Student: The target is an ankyrin protein from Coemansia: MFLTLLLVRVIVEEQLLSACMMDQSDLVRELLQTTRTINVNHTNGLGYTALHYAAQTGSIDCVKLLVGQRRINPNIQDKLDKDTPLHKALIHCEESEDALELTKLLLKAGSDPRIVNKKLQRPVNLVEPEEEDIRRLLLQATLAFDSRRNKRVDSNDEKSGKESDDDDDGSCSSD

The starting design is a 68-residue minibinder: RKERRKEYRKISRLITKEFREEWEKIKEEAEKIGDKKLRKILLLIIQLILFKIMEKYQKILEKYFREN

Here is the predicted structure of the unmutated complex.
């Protein structure tokens, strides 16, 4: 009995990945509704989640369904390139309007724009020069994460003054 | 290098597009199967097979651009 439930779950999880790759949002919705035990963060042999495939293919409706899941982890890195789904969206999405929408959705779900892939690239390093809206959004999100660190320092009894991401760090270039 | 990233992206999207188009053709042919349970089972099997084949092509493409 437990083995049968495990096998069904694996089949459904692989079907979720395939549905996201093929932009079948109706099937994604059905799978998420009918299989409460689904691991929405299941990875295949490449280390891809459903969110990786949906972001890679520009499947915006699939991304919306996935990020609506409470247990979704938008920061899982694949095995080959250490890309997050946000990396995949920026690498693969051809239309800038879709890339912007994907970026908004993924950041709202908790994507961390400071994560580097295997080539040491943050998502912002993948943005085309003319895509200023996306660049600005990623930089604003980065500042929001760094602001959280400043709050901790203010409240604090931990030994302060040690993690030094001093100066220069956030700027691409000079003043 | 930026040209290589754009070339990789273009080819990867073409592979995905070809598999999506083939899947749509298969869904259309499957509508000819009157038994709904048999149709669902066959579509699931074929979808998983196509996904595994597409995954293999994406892996080959990634290896090529990593090595060259």
């Amino acid at each position: 009995m437990f083995l049968t439930l495990l096998l069904v779950r694996v089949i459904v999880e692989e079907q979720l990945l395939s549905a996201c790759m093929m932009d079948q949002s109706d099937l994604v919705r059905e799978l998420l509704q009918t299989t409460r035990t689904i691991n929405v963060n299941h990875t295949n042999g490449l280390g891809y989640t459903a969110l990786h495939y949906a972001a890679q293919t520009g499947s915006i409706d699939c991304v919306k369904l996935l990020v609506g899941q409470r247990r979704i982890n938008p920061n899982i890195q694949d095995k080959l390139d250490k890309d997050t789904p946000l990396h995949k969206a920026l690498i693969h999405c051809e239309e800038s309007e879709d890339a912007l929408e994907l970026t908004k959705l993924l950041l709202k779900a908790g994507s961390d724009p400071r994560i580097v892939n295997k080539k040491l690239q943050r998502p912002v390093n993948l943005v085309e020069p003319e895509e200023e809206d996306i660049r600005r959004l990623l930089l604003q999100a980065t500042l929001a994460f760094d602001s959280r660190r400043n709050k901790r320092v203010d409240s604090n009894d931990e030994k302060s003054g040690k993690e030094s991401d001093d100066d220069d760090d956030g700027s691409c270039s000079s003043d | 290098r930026k040209e290589r990233r754009k070339e990789y992206r273009k080819i990867s999207r073409l592979i995905t597009k070809e598999f999506r188009e083939e899947w749509e053709k298969i869904k259309e042919e499957a509508e000819k199967i009157g038994d709904k349970k048999l149709r669902k089972i066959l579509l699931l099997i074929i979808q998983l097979i196509l996904f595994k084949i597409m995954e293999k092509y994406q892996k080959i493409l990634e290896k090529y651009f990593r090595e060259n």

How does it sit on the target?

Tutor: It is essentially two helices, with no reliably predicted placement on the target. All the structures and binding changes we discuss are computed, not measured. Each trial substitutes binder residues in the baseline, the best design so far.

Student: The first trial has L to M at position 50 and K to Q at position 52, both in the second helix, with no known contacts. Keep or toss?

Tutor: Toss; predicted binding worsens. The variant also lacks a dependable pose, so contacts cannot explain the loss.

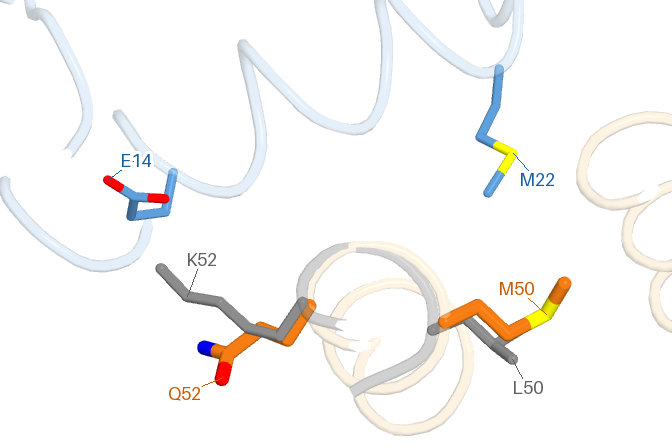
L to M at position 50 and K to Q at position 52 near target E14 and M22, with old side chains gray, new ones orange and target residues blue. Throughout, dashed lines are the polar contacts of just the one model drawn; the text counts only contacts that most of the models share.

Student: Take R to M at position 1, at the chain's tip, and W to F at position 23, in the first helix. Neither has known contacts. Before I order this, does it hurt binding?

Tutor: No, it is predicted to help, and this becomes the baseline. A clear pose emerges, with binder F23 against target M22 and binder M1 making no lasting contact. The smaller ring may fit that methionine better, though the substitutions are not tested separately.

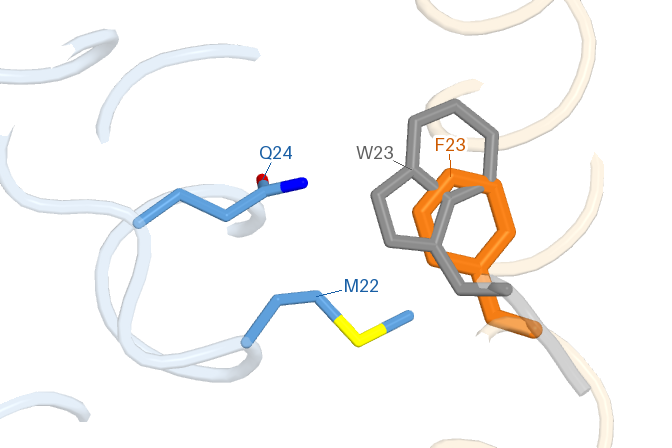
W to F at position 23, with target M22 and Q24.

Student: Next are R to H at position 9, F to Y at position 19 and E to Q at position 55. R9 forms a salt bridge with target D83 and touches I91; F19 grazes target M22. E55 lies near target E14, rests on N44 and L46, and hydrogen-bonds to G45's backbone. Is affinity gained or lost?

Tutor: Likely neither, so the baseline stays. H9 contacts target I91 and H92, Y19 still grazes M22, and Q55 hydrogen-bonds to E14. Relieving repulsion between glutamates may offset the lost salt bridge.

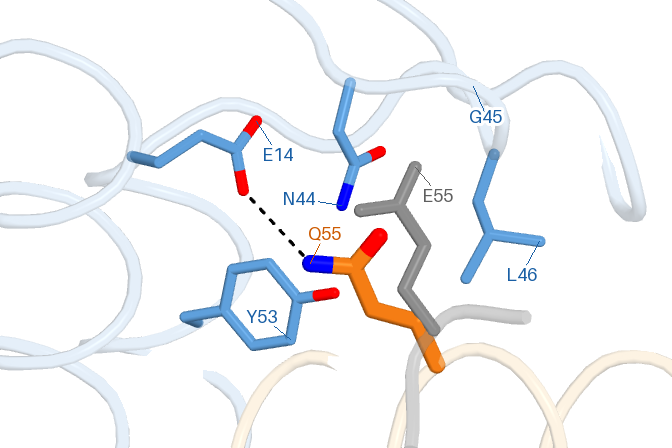
E to Q at position 55, with target E14, N44, G45 and L46.

Student: F51, in the second helix, nestles among target L17, S18, M21 and Y53. Does F to E at position 51 leave binding unchanged?

Tutor: No, predicted binding drops sharply, and the pose becomes uncertain. Presumably a carboxylate is costly to bury in this largely nonpolar patch and cannot replace the ring's packing.

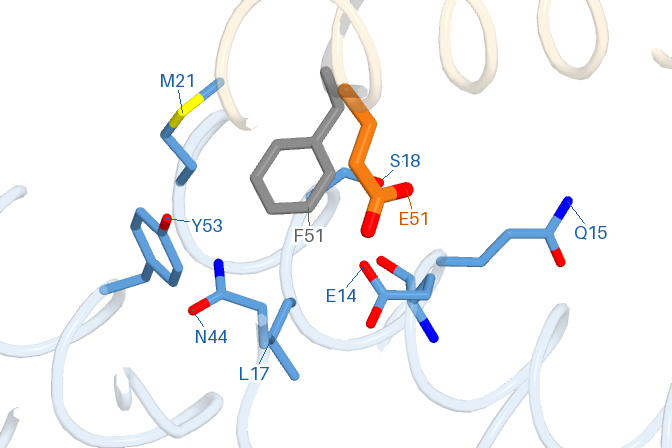
F to E at position 51, overlaid on the earlier pose, with target L17, S18, M21 and Y53.

Student: E55 still sits between target E14 and the loop carrying N44, G45 and L46. How does E to T at position 55 alter recognition?

Tutor: Predicted recognition worsens, with no settled pose. Removing the negative charge is evidently not enough. Threonine may be too short to reach the loop, and its branching is less suited to a helix.

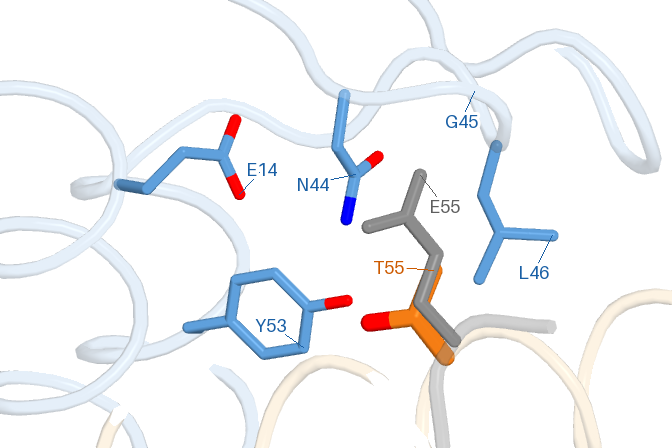
E to T at position 55, with target E14, N44, G45 and L46.

Student: In the first helix, R5 pairs with target D81 and F23 leans on target M22. With R to N at position 5 and F to E at position 23, is the complex more or less stable?

Tutor: Much less stable in the prediction, and no clear placement survives. A salt bridge and a nonpolar contact are removed together, so either could be responsible.

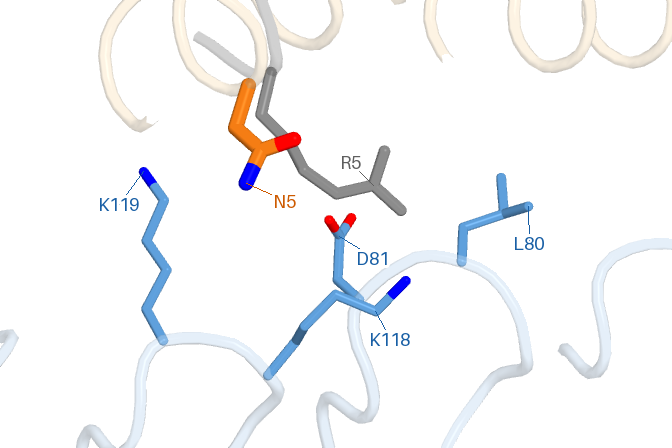
R to N at position 5, overlaid on the earlier pose, with target D81 and K119.

Student: Consider K to R at position 2, L to H at position 44 and K to Q at position 52. K2 brushes target K119, L44 touches target L27, and K52 forms a salt bridge with target E14. Keep or toss?

Tutor: Toss; computed binding weakens and the pose is unresolved. The position 52 substitution has now appeared in both this setback and the first, but never alone, so its role is uncertain.

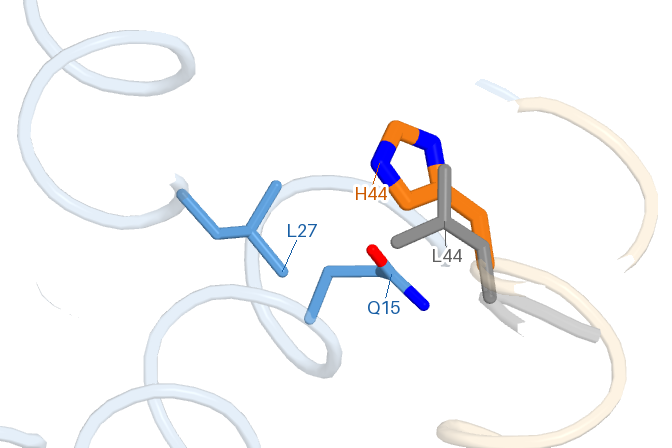
L to H at position 44, with target Q15 and L27.

Student: Q47, in the second helix, hydrogen-bonds to target S18 and Q24 and lies against S18 and M22. Does Q to S at position 47 hurt?

Tutor: Yes, predicted binding suffers, and the placement becomes unreliable. Serine is probably too short to make those hydrogen bonds, which this baseline seems to need.

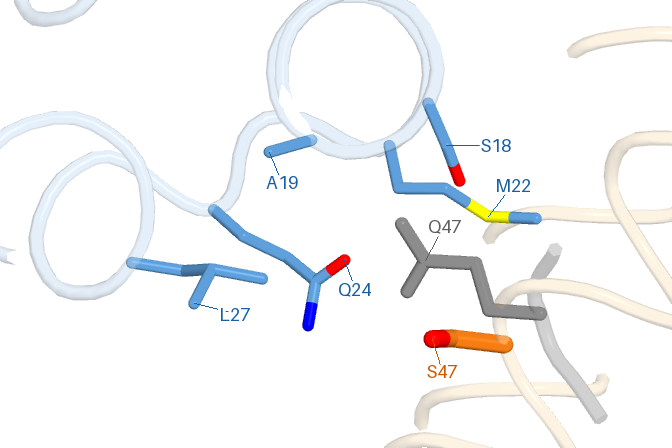
Q to S at position 47, with target S18, M22 and Q24.

Student: What about R to M at position 5 with Q to W at position 58? R5 has its salt bridge to target D81, and Q58 rests on target L46.

Tutor: That variant is likely to lose affinity, and it has no trustworthy pose. Methionine cannot make the salt bridge, and tryptophan may crowd the target's loop; their effects cannot be separated.

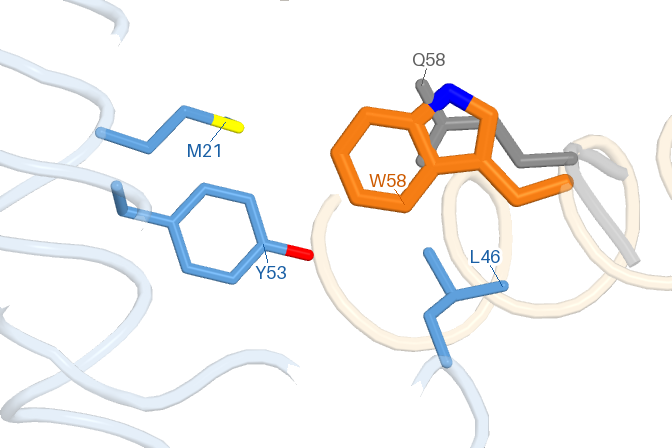
Q to W at position 58, overlaid on the earlier pose, with target M21, L46 and Y53.

Student: L48 touches target E14 and Q15, beside F51's patch of target L17, S18, M21 and Y53. Do L to K at position 48 and F to Y at position 51 leave binding unchanged?

Tutor: No, modelled binding goes down, with the pose in doubt. Lysine might seem a good partner for target E14, but it replaces a nonpolar contact, while tyrosine may bury an unpaired hydroxyl. Either could matter.

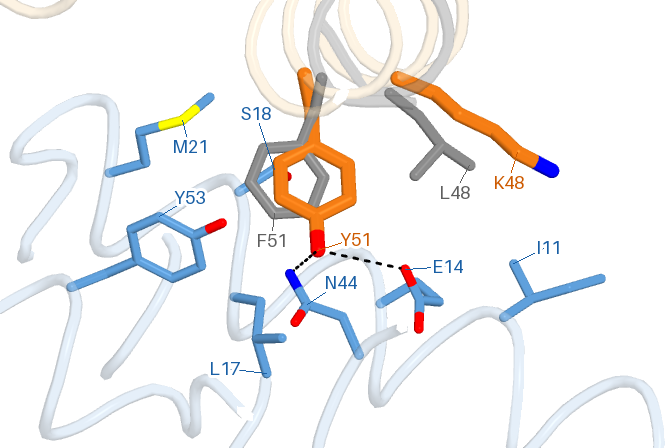
F to Y at position 51 and L to K at position 48, with target E14, L17, M21 and Y53.

Student: M54, a helical turn beyond F51, contacts target M21. How does M to Y at position 54 alter recognition?

Tutor: Predicted recognition improves greatly, making this the baseline. Y54 keeps target M21 and also reaches Y53, so the broad ring probably fills the surface better. Binder Y8 gains target I91 and H92, and binder T16 gains target T57. Some contacts disappear: binder R5 with target D81, binder Q47 with target M22, and binder E55 with target G45. The whole binder appears to resettle.

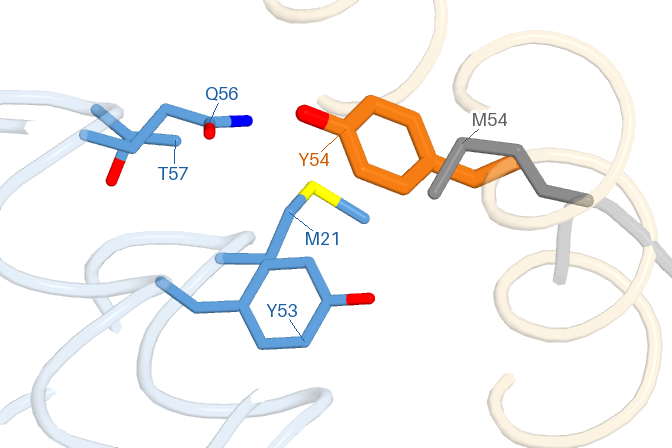
M to Y at position 54, with target M21, Y53, Q56 and T57.

Student: L44 now touches target I11 and Q15, and Y54 spans target M21 and Y53. What happens to stability with L to H at position 44 and Y to A at position 54?

Tutor: The complex is predicted to be far less stable. H44 meets target L27, while A54 keeps M21 but misses Y53. Binder K2 loses its salt bridge to target E128, and binder Y8 leaves target I91. Losing the ring is a plausible cause, though histidine may contribute.

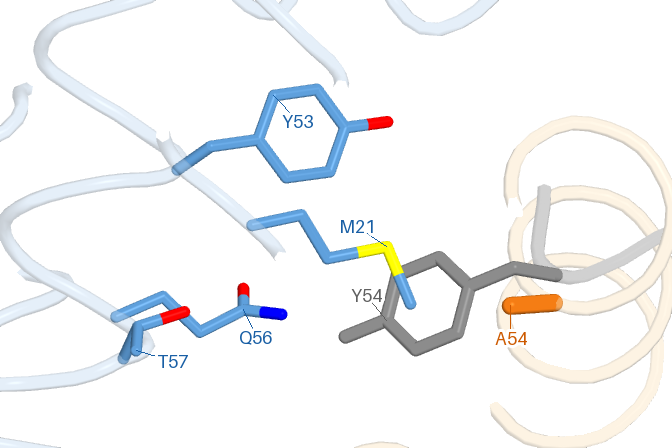
Y to A at position 54, with target M21 and Y53.

Student: F51 and Y54 share target M21 and Y53, with F51 also covering L17 and S18. Keep or toss F to N at position 51 plus Y to L at position 54?

Tutor: Toss; predicted binding is far worse, with no definite pose. Both rings go at once, and the smaller replacements probably leave that patch poorly covered.

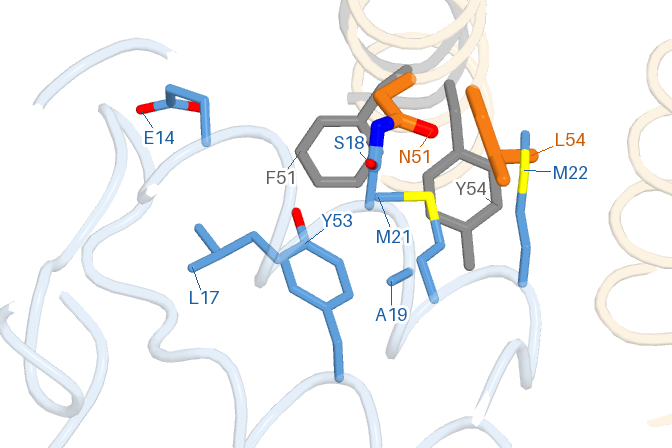
F to N at position 51 and Y to L at position 54, with target L17, M21 and Y53.

Student: In this baseline, R5 forms a salt bridge with target E128. Does R to Q at position 5 hurt?

Tutor: No, it is predicted to be essentially neutral, and the baseline stays. Q5 has no consistent target contact, suggesting that this peripheral, probably water-exposed salt bridge adds little.

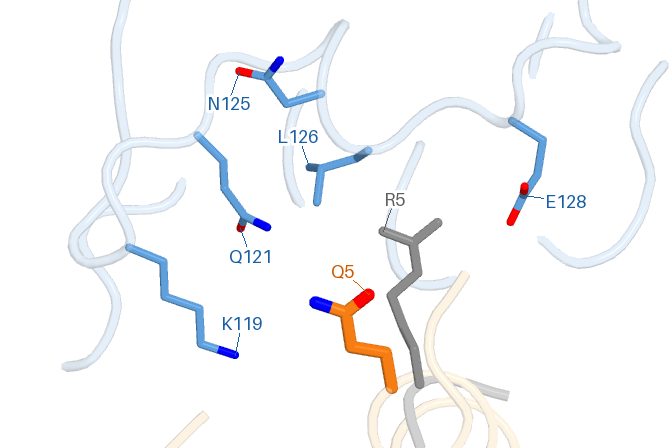
R to Q at position 5, with target L126 and E128.

Student: Now take R to N at position 13, E to Q at position 55 and E to I at position 62. R13 forms a salt bridge with target E94. E55 hydrogen-bonds to target N44 near E14, and E62 touches target L80 near D81. Is affinity gained or lost?

Tutor: Likely gained, and all three enter the baseline. N13 hydrogen-bonds to target E94 and H92's backbone, Q55 keeps target N44, and I62 lies against target L80. Binder K52 loses its salt bridge to target E14. Removing negative charges near target E14 and D81 plausibly helps, but no substitution earns sole credit; Q55 also featured in an earlier neutral trial.

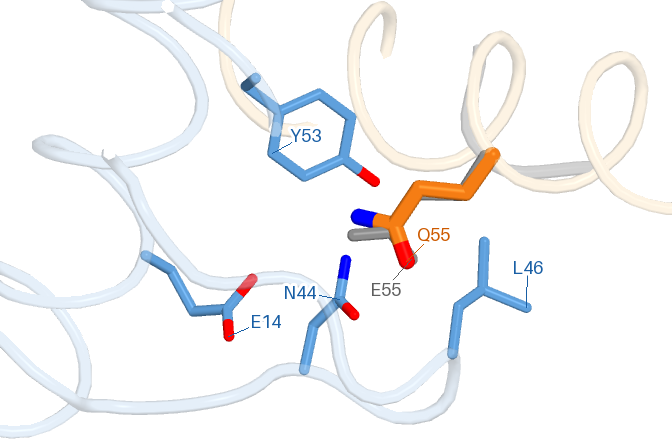
E to Q at position 55, with target E14, N44 and L46.

Student: Y8 rests on target I91 and H92. R9 hydrogen-bonds to the backbone of target L90 and I91 and touches H92 and E94. F51 occupies its usual patch. Do Y to L at position 8, R to D at position 9 and F to V at position 51 leave binding unchanged?

Tutor: No, predicted binding falls steeply, and the pose is no longer clear. Both helices lose a ring, and aspartate could repel target E94. The blame cannot be divided.

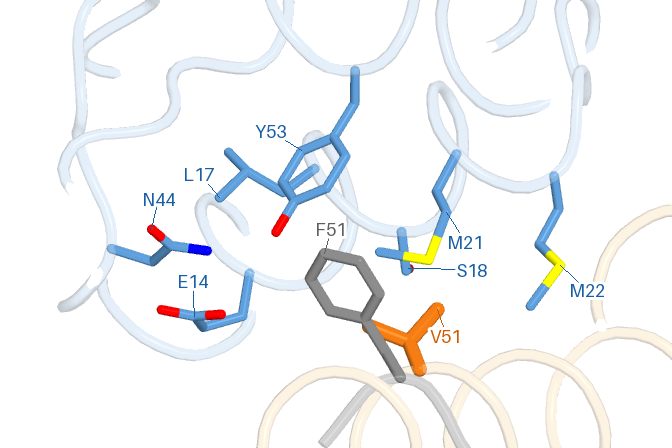
F to V at position 51, with target L17, S18, M21 and Y53.

Student: R39 has no regular target contact, while Q47 hydrogen-bonds to target S18 and Q24. How do R to K at position 39 and Q to S at position 47 alter recognition?

Tutor: Predicted recognition is about the same, so the baseline stays. K39 remains unengaged, S47 just grazes target S18, and binder L50 picks up target M22. Serine hurt earlier; perhaps the improved interface now depends less on those hydrogen bonds.

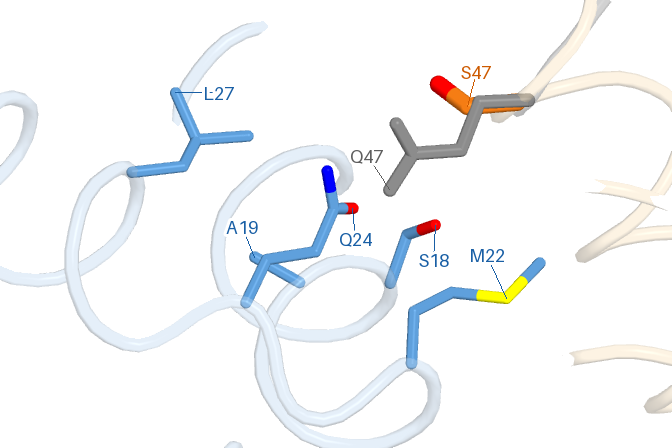
Q to S at position 47, with target S18, M22 and Q24.

Student: L44 now contacts only target Q15. With L to D at position 44, is the complex more or less stable?

Tutor: About equally stable in the prediction, so the substitution is not kept. D44 hardly reaches target Q15, but binder L48 takes up that contact, and binder R66 hydrogen-bonds to target L80's backbone. Position 44 probably lies at the rim, where water can accommodate a charge.

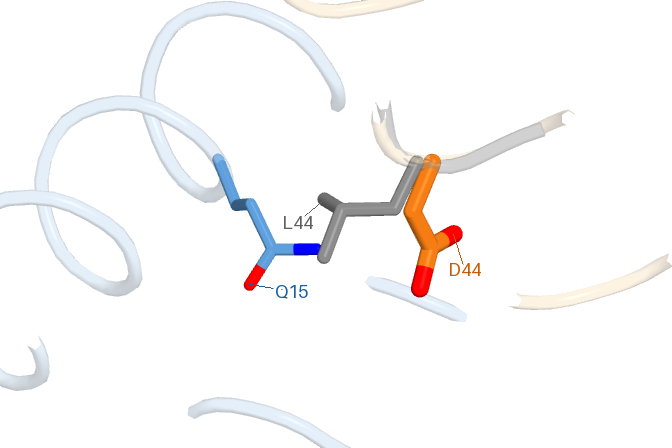
L to D at position 44, with target Q15.

Student: Which design is best overall?

Tutor: The one carrying M1, N13, F23, Y54, Q55 and I62, with far better predicted binding than the start and a well-defined interface: MKERRKEYRKISNLITKEFREEFEKIKEEAEKIGDKKLRKILLLIIQLILFKIYQKYQKILIKYFREN

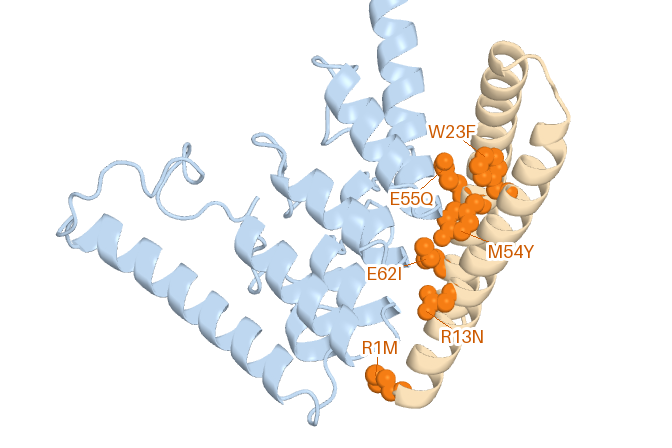
The final complex, with the target pale blue, the binder pale orange and side chains that differ from the start as orange spheres.

Student: What does this target want from a binder?

Tutor: The predictions favor aromatic rings at binder positions 51 and 54: phenylalanine among target L17, S18, M21 and Y53, and tyrosine across M21 and Y53. Around them, the best design places nonpolar F23 on target M22 and I62 on target L80, with neutral Q55 reaching target N44. Its first helix adds Y8, R9 and N13 around target H92, though their individual contributions are untested.

Binder positions 5, 44 and 47 appear tolerant once that core is established. The predictions argue against a charge at position 51 and, on the earlier baseline, threonine at position 55. Avoid shrinking the central rings, too: every variant that does so is predicted to bind far worse.